Biochemist: The target is the transcription antitermination protein NusB from Erysipelothrix.

Target sequence: MVMSRYNERQNAMSAIYIHLLREQSMQEVLEDNRFVSEVGTFIQDFNLQDEMLQVVMNVEARKDIYSRAIDHYLTKWRFDRLGFIEQAILLMACAELELGYQDKVVIVNEAVNLAKDFSDEESYKLINGVIDAL

Starting minibinder sequence: GIEELEKQASKIVDKAIMKAVKVYRKNLKKLRKDFYKKLANADGDEDEEEIEDDFFRKAKELGLALIEQFIYNRTKFYRENLERLLRAQ

Folding the sequences together gives this model.
Amino acid sequence: MVMSRYNERQNAMSAIYIHLLREQSMQEVLEDNRFVSEVGTFIQDFNLQDEMLQVVMNVEARKDIYSRAIDHYLTKWRFDRLGFIEQAILLMACAELELGYQDKVVIVNEAVNLAKDFSDEESYKLINGVIDAL
Amino acid sequence: GIEELEKQASKIVDKAIMKAVKVYRKNLKKLRKDFYKKLANADGDEDEEEIEDDFFRKAKELGLALIEQFIYNRTKFYRENLERLLRAQ
């Protein structure tokens, strides 16, 4: 299946979410082709290209550094008190900024687009503010 | 051609995903409203911590349900719709 860049980012967000929730290594998340849930077992395929693969691997490797950087710019919440959707978006943006594959403006816009689609108004404003300050 | 049918299947999947997102956002908004009410009536730091922990646990459960909908819709549901569209040719 050919994926748009936006759909690839959604799958990266999902991989990071599962990594955070299930405490699996990112390699285990990416290599395990089965998603087991209360509804059933499904084929799991994130179909990430090389750059996005590096992004999600850096999230795992540098999560503590990224979370402390994000915490610096949060006013009311600690990073670990955010929902995992918001955490995944912020961590992905940190890794993208560090790797430098894309301009900051692109990274901010794409993170805000994810937040608008998969979070609420308070969350995407928070995400925009944090990533702009990084 | 097959590309047009893939686009049609993707549109069906996108609509189903957006419906799941609406449910997630509605439930999160309700959960957050309840959280703020409980926090306003909290009795000390330990009570506040318990209220926060309960909120985050429930928020994580909502997020997992959304991720399950992503996986289902992009794998099984997409395939079923594409196969149905191909048979209708």
């Amino acid at each position: 299946m050919v994926m748009s860049r936006y759909n690839e980012r959604q799958n990266a967000m999902s991989a990071i979410y599962i990594h955070l929730l299930r405490e699996q290594s990112m390699q285990e998340v990416l290599e395990d082709n089965r998603f087991v849930s209360e509804v059933g077992t499904f084929i799991q395929d994130f179909n990430l290209q090389d750059e996005m693969l590096q992004v999600v691997m850096n999230v795992e490797a540098r999560k503590d550094i990224y979370s402390r950087a994000i915490d610096h710019y949060l006013t009311k919440w600690r990073f670990d008190r955010l929902g995992f959707i918001e955490q995944a978006i912020l961590l992905m943006a940190c890794a993208e900024l560090e790797l430098g594959y894309q301009d900051k403006v692109v990274i901010v816009n794409e993170a805000v687009n994810l937040a608008k689609d998969f979070s609420d108004e308070e969350s995407y404003k928070l995400i925009n503010g944090v990533i702009d300050a990084l | 051609g097959i590309e047009e049918l893939e686009k049609q299947a993707s549109k069906i999947v996108d609509k189903a995903i957006m419906k799941a997102v609406k449910v997630y956002r509605k439930n999160l908004k309700k959960l957050r409203k309840d959280f703020y009410k409980k926090l306003a009536n909290a009795d000390g730091d330990e009570d506040e911590e318990e209220i926060e922990d309960d909120f985050f646990r429930k928020a994580k459960e909502l997020g997992l349900a959304l991720i399950e909908q992503f996986i289902y819709n992009r794998t099984k549901f997409y395939r079923e719709n594409l196969e149905r569209l191909l048979r209708a040719q």

Structural biologist: All the structures and effects we discuss are a structural model's predictions, plausible but untested by experiment.

Biochemist: What does R74W do in the binder's second helix?

Structural biologist: Predicted binding is weaker. Binder R74 hydrogen-bonds to target Q10 and N11, and with tryptophan there the model finds no reliable placement for the binder. A rigid, bulky ring probably suits those polar amides poorly.

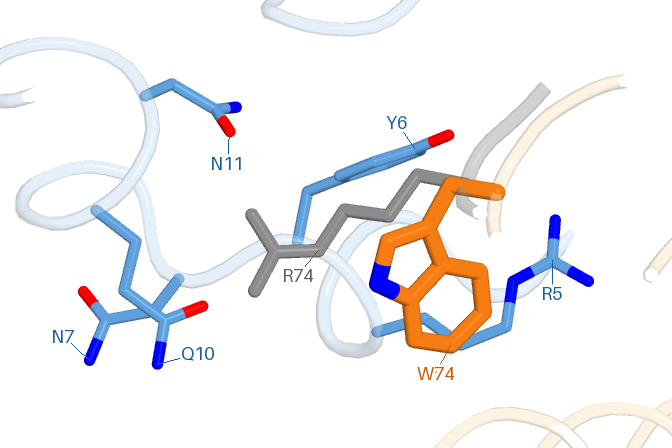
R74W near target N7, Q10 and N11, with the old side chain gray, the new one orange and target residues blue. The close-ups each come from a single predicted structure, whose polar contacts are dashed; a bond that most other predictions lack is treated as absent in the text.

Biochemist: And G63K, in the same helix?

Structural biologist: It comes out behind the starting design in the prediction. Binder G63 only grazes target Y17, and there may be no room for a long, charged side chain, though the mutant's position is too uncertain to show a clash.

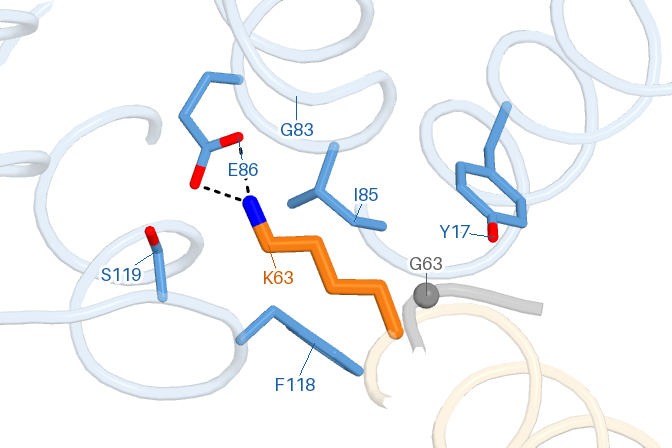
G63K with target Y17, I85 and E86.

Biochemist: What about A59S together with I71K?

Structural biologist: That mutant is less likely to bind, by the model, and has no dependable pose. Binder A59 just brushes target Y17, whereas I71 rests against target F35 and F42. A charge beside those rings could be costly, but the two substitutions aren't tested separately.

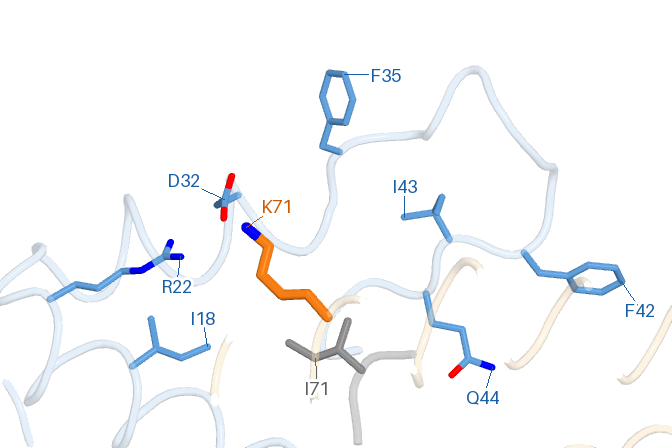
I71K with target I18, F35 and F42.

Biochemist: How does I71V fare alone?

Structural biologist: The modelled interaction gets weaker, and the docking becomes uncertain. Valine is still hydrophobic but one carbon smaller, which suggests that reaching target F35 and F42 takes size as well as a nonpolar surface.

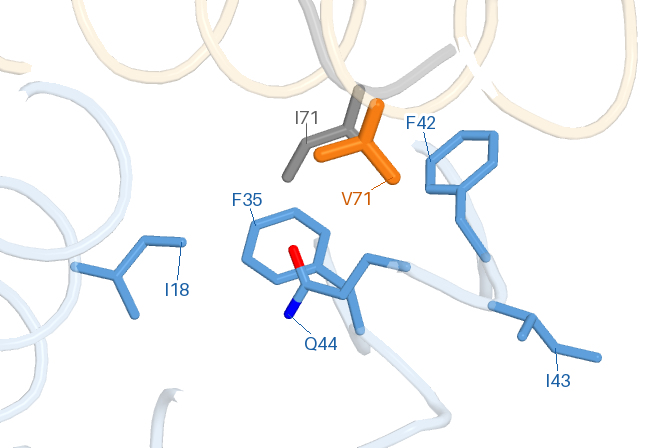
I71V beside target F35 and F42.

Biochemist: Suppose we combine F56E and Y78F?

Structural biologist: The pair falls behind in the prediction. In the starting design, F56 lies against target R81, and Y78 against target M1. Glutamate could in principle pair with that arginine, but no trustworthy pose emerges to support this, and either substitution could be responsible.

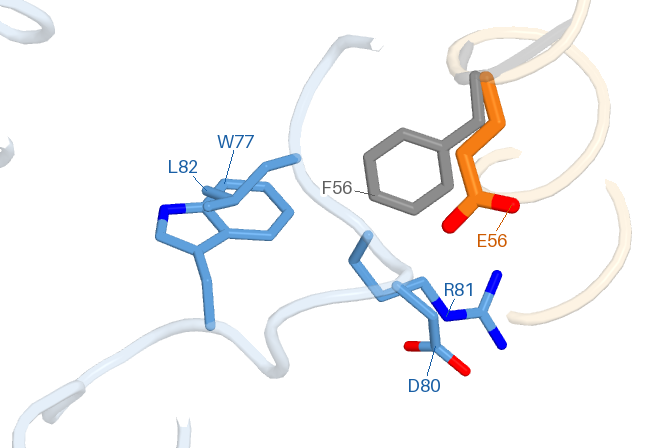
F56E overlaid on the earlier design's pose, near target W77, D80 and R81.

Biochemist: What happens with R25V, L66F and Y78H?

Structural biologist: Binding is predicted to weaken. Binder R25, on the first helix, hydrogen-bonds to the backbone of target S119, which a valine side chain cannot do. Binder L66 lightly touches target I85 and F118, and Y78 meets target M1. The mutant's arrangement is unresolved, so I can't divide the blame.

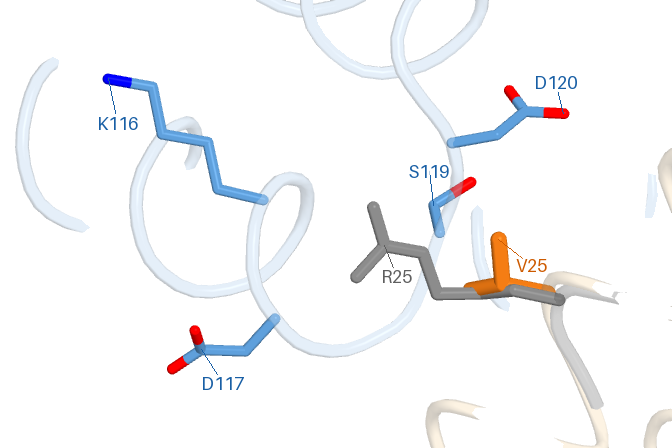
R25V overlaid on the earlier design's pose, near target D117, S119 and D120.

Biochemist: And R74L?

Structural biologist: The model makes it less likely to bind and cannot place it with confidence, so we keep the starting sequence. Leucine's side chain can't reproduce the hydrogen bonds to target Q10 and N11. Taken with the tryptophan result, that hints at a need for flexible polar chemistry here.

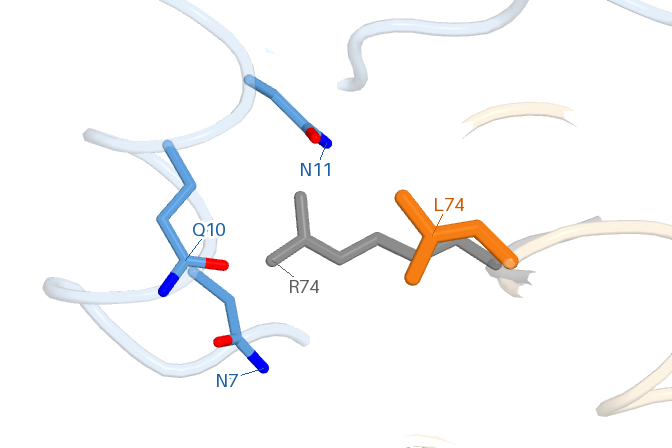
R74L overlaid on the earlier design's pose, near target N7, Q10 and N11.

Biochemist: What does F70M do?

Structural biologist: The modelled interaction gets much stronger, and this becomes the working design. Binder F70 sits against target M13 and F118. Methionine keeps both and also reaches target Q10, perhaps because a flexible hydrophobic chain fits better than a stiff ring. Elsewhere, binder Y24 gains contact with target I85, while binder R74 stops packing against target Q10 but still hydrogen-bonds to it.

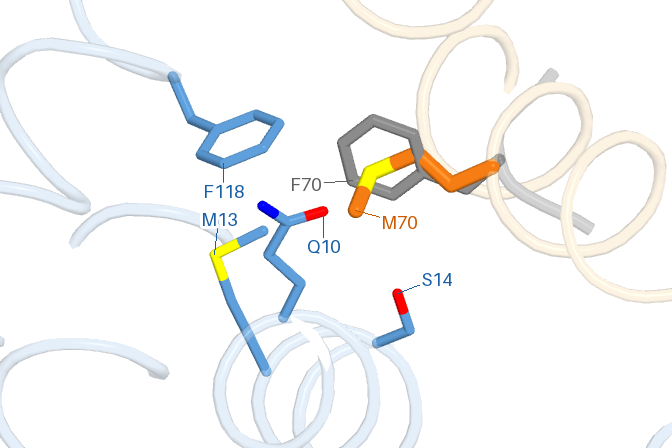
F70M among target Q10, M13, S14 and F118.

Biochemist: From there, what about D53E, M70Y and I71V?

Structural biologist: They come out far behind in the prediction, with no settled pose. Binder D53 has no consistent target partner at this stage. Tyrosine puts a ring back beside target M13 and F118, and I71V is already unfavorable in the starting design, so those two are the likelier causes.

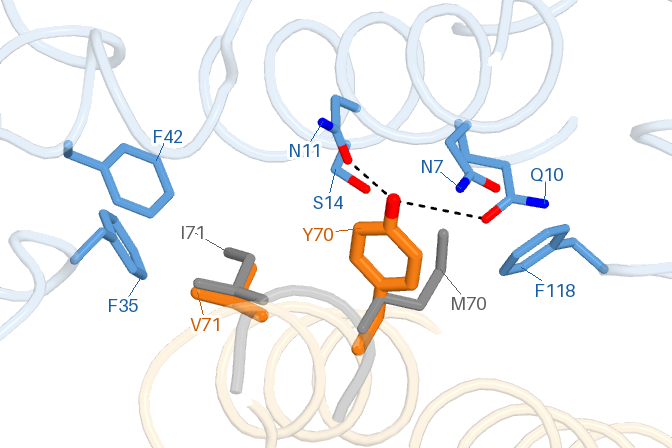
M70Y and I71V with target Q10, F35, F42 and F118.

Biochemist: How about I17E, L28H and F56L?

Structural biologist: Predicted binding is far weaker. In the working design, I17 touches target F118, L28 touches target D120, and F56 lies against target R81 and F84. Putting a carboxylate beside target F118 may be costly, but with three substitutions and no reliable structure, that is only an inference.

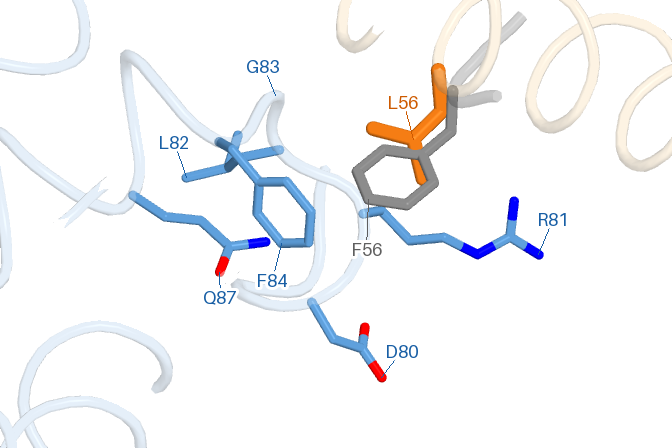
F56L near target R81, L82 and F84.

Biochemist: What comes of R74K?

Structural biologist: The prediction is about level, and the working design keeps arginine. Binder R74 now hydrogen-bonds to target N7 and Q10. Lysine bonds to target Q10, N11 and the backbone of N7, so another long, positive donor seems able to serve. The salt bridge from binder R32 to target E122 also disappears.

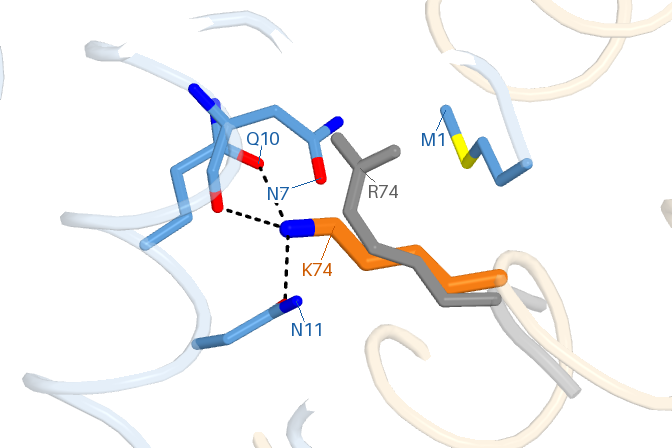
R74K beside target N7, Q10 and N11.

Biochemist: And R74Y?

Structural biologist: By the model, it is far less likely to bind. No convincing pose replaces the one in which arginine bonds to target N7 and Q10. Tyrosine can donate a hydrogen bond too, so flexibility or positive charge probably matters as well.

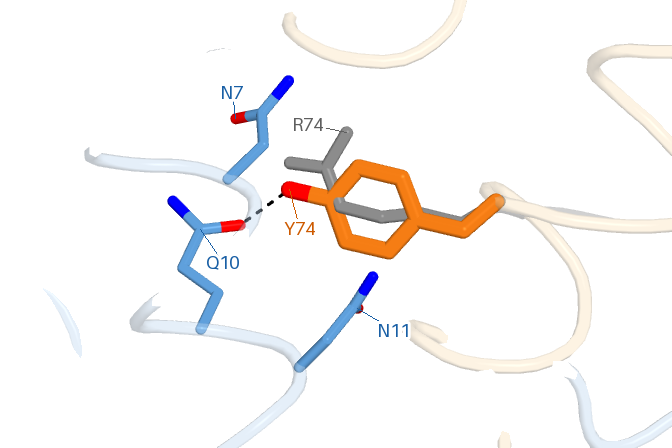
R74Y beside target N7, Q10 and N11.

Biochemist: What if V21A is paired with F56L?

Structural biologist: That mutant comes out ahead in the prediction, and both substitutions join M70 in the working design. Binder A21 still touches target F118, while L56 keeps target R81 but loses F84. Binder M18 and Y24 now also meet target F118, and binder D14 hydrogen-bonds to target N7, though binder R25 loses its bond to the backbone of target K116.

Smaller side chains may let the helices settle differently, but neither substitution earns the credit alone. Since leucine is tolerated here, suspicion for the earlier triple mutant shifts toward I17E or L28H.

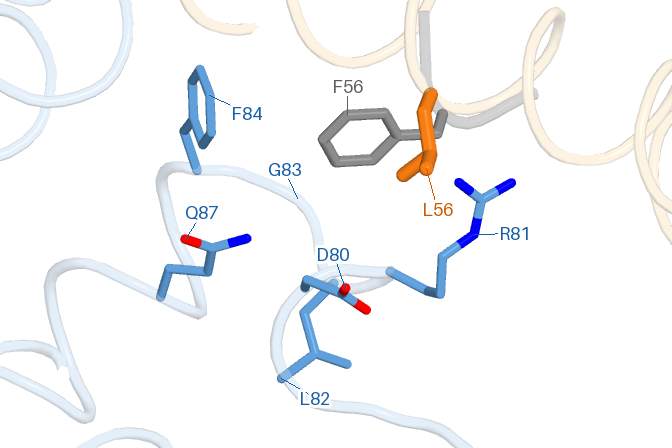
F56L with target D80, R81 and F84.

Biochemist: How do Y36N and M70G fare?

Structural biologist: The modelled interaction weakens. Binder Y36 hydrogen-bonds to target E122 and lies against it, and M70 nestles among target Q10, M13 and F118. Neither replacement holds a lasting contact, and glycine may also loosen the helix. Binder R74 trades its bond to target N7 for one to N11, and binder T75 lets go of target I43.

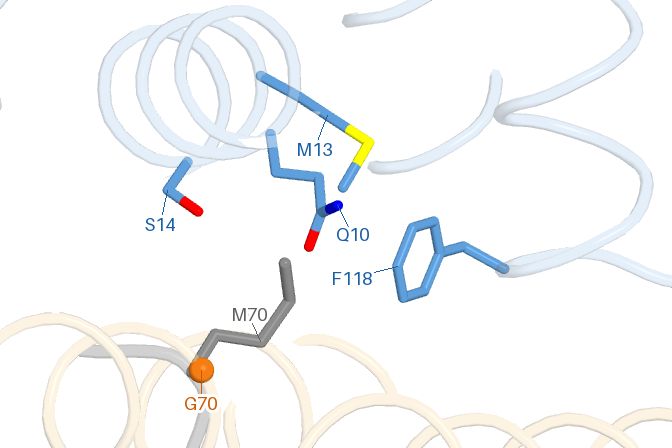
M70G with target Q10, M13 and F118.

Biochemist: And M70K by itself?

Structural biologist: It trails the working design in the prediction. Lysine hydrogen-bonds to target Q10 but gives up methionine's packing against target Q10, M13 and F118, and binder T75 again loses target I43. The polar bond apparently doesn't repay the lost hydrophobic contact.

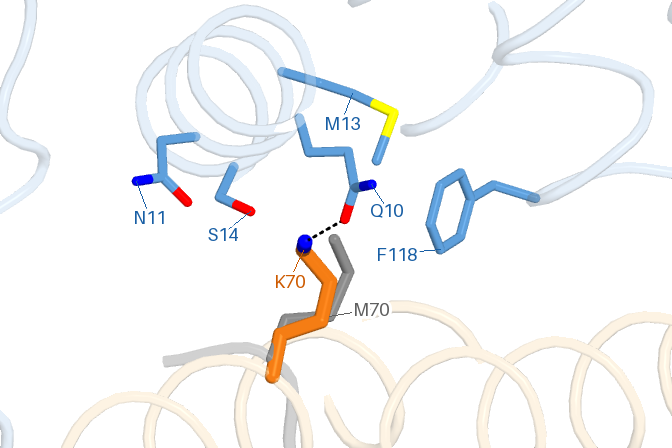
M70K among target Q10, M13, S14 and F118.

Biochemist: What about K60D, I67V and K76E together?

Structural biologist: Predicted binding is stronger, and all three enter the working design. Binder D60 retains its backbone hydrogen bond to target Y17 and its contact with target F84, adding a bond to that phenylalanine's backbone. Binder V67 keeps target S14, Y17 and I18 but no longer reaches I85. Binder E76 stays against target F42 and gains I43, both touching it and bonding to its backbone.

Elsewhere, binder E68 gains a hydrogen bond to target S37 and contact with F42, while binder R32 loses its salt bridge to target E122. The added hydrogen bonds may explain the gain, but no substitution is isolated.

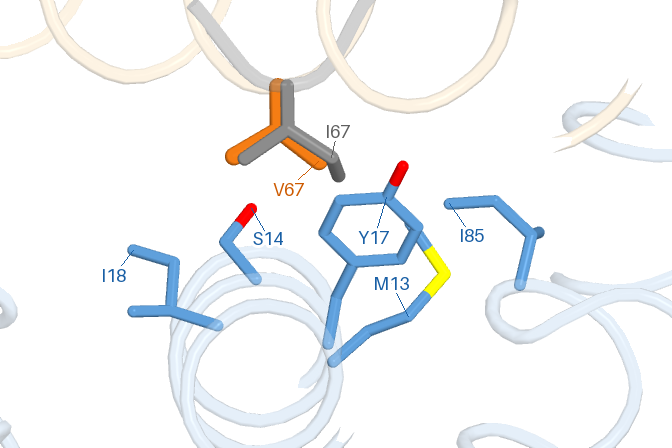
I67V with target S14, Y17, I18 and I85.

Biochemist: Which design ranks highest overall?

Structural biologist: That one, which is far ahead of the start in the prediction. It carries V21A, F56L, K60D, I67V, F70M and K76E.

Final sequence: GIEELEKQASKIVDKAIMKAAKVYRKNLKKLRKDFYKKLANADGDEDEEEIEDDFLRKADELGLALVEQMIYNRTEFYRENLERLLRAQ

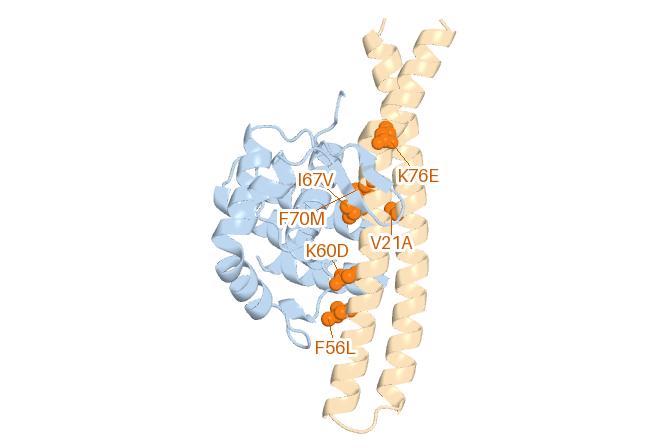
The whole final complex, with the target pale blue, the binder pale orange and side chains that differ from the start as orange spheres.

Biochemist: So what does this target want from a binder?

Structural biologist: The predictions favor a hydrophobic center with carefully sized side chains. The clearest preference is methionine at binder position 70, against target M13 and F118. Binder I17, M18, A21, Y24 and L66 also surround that phenylalanine. Binder L64 and V67 cover target Y17, and position 71, against target F35, favors isoleucine over valine.

Around that center, they favor polar partners, especially arginine or lysine at binder position 74 for target N7 and Q10. In the final model, binder R32 pairs with target D120, and binder E52 and D53 with target R81, although their individual value is untested. Binder A21 with L56, and D60 with V67 and E76, are supported only as groups.

On the binder, the predictions argue against rings or leucine at 74, phenylalanine or lysine at 70, lysine in place of G63, and shortening I71.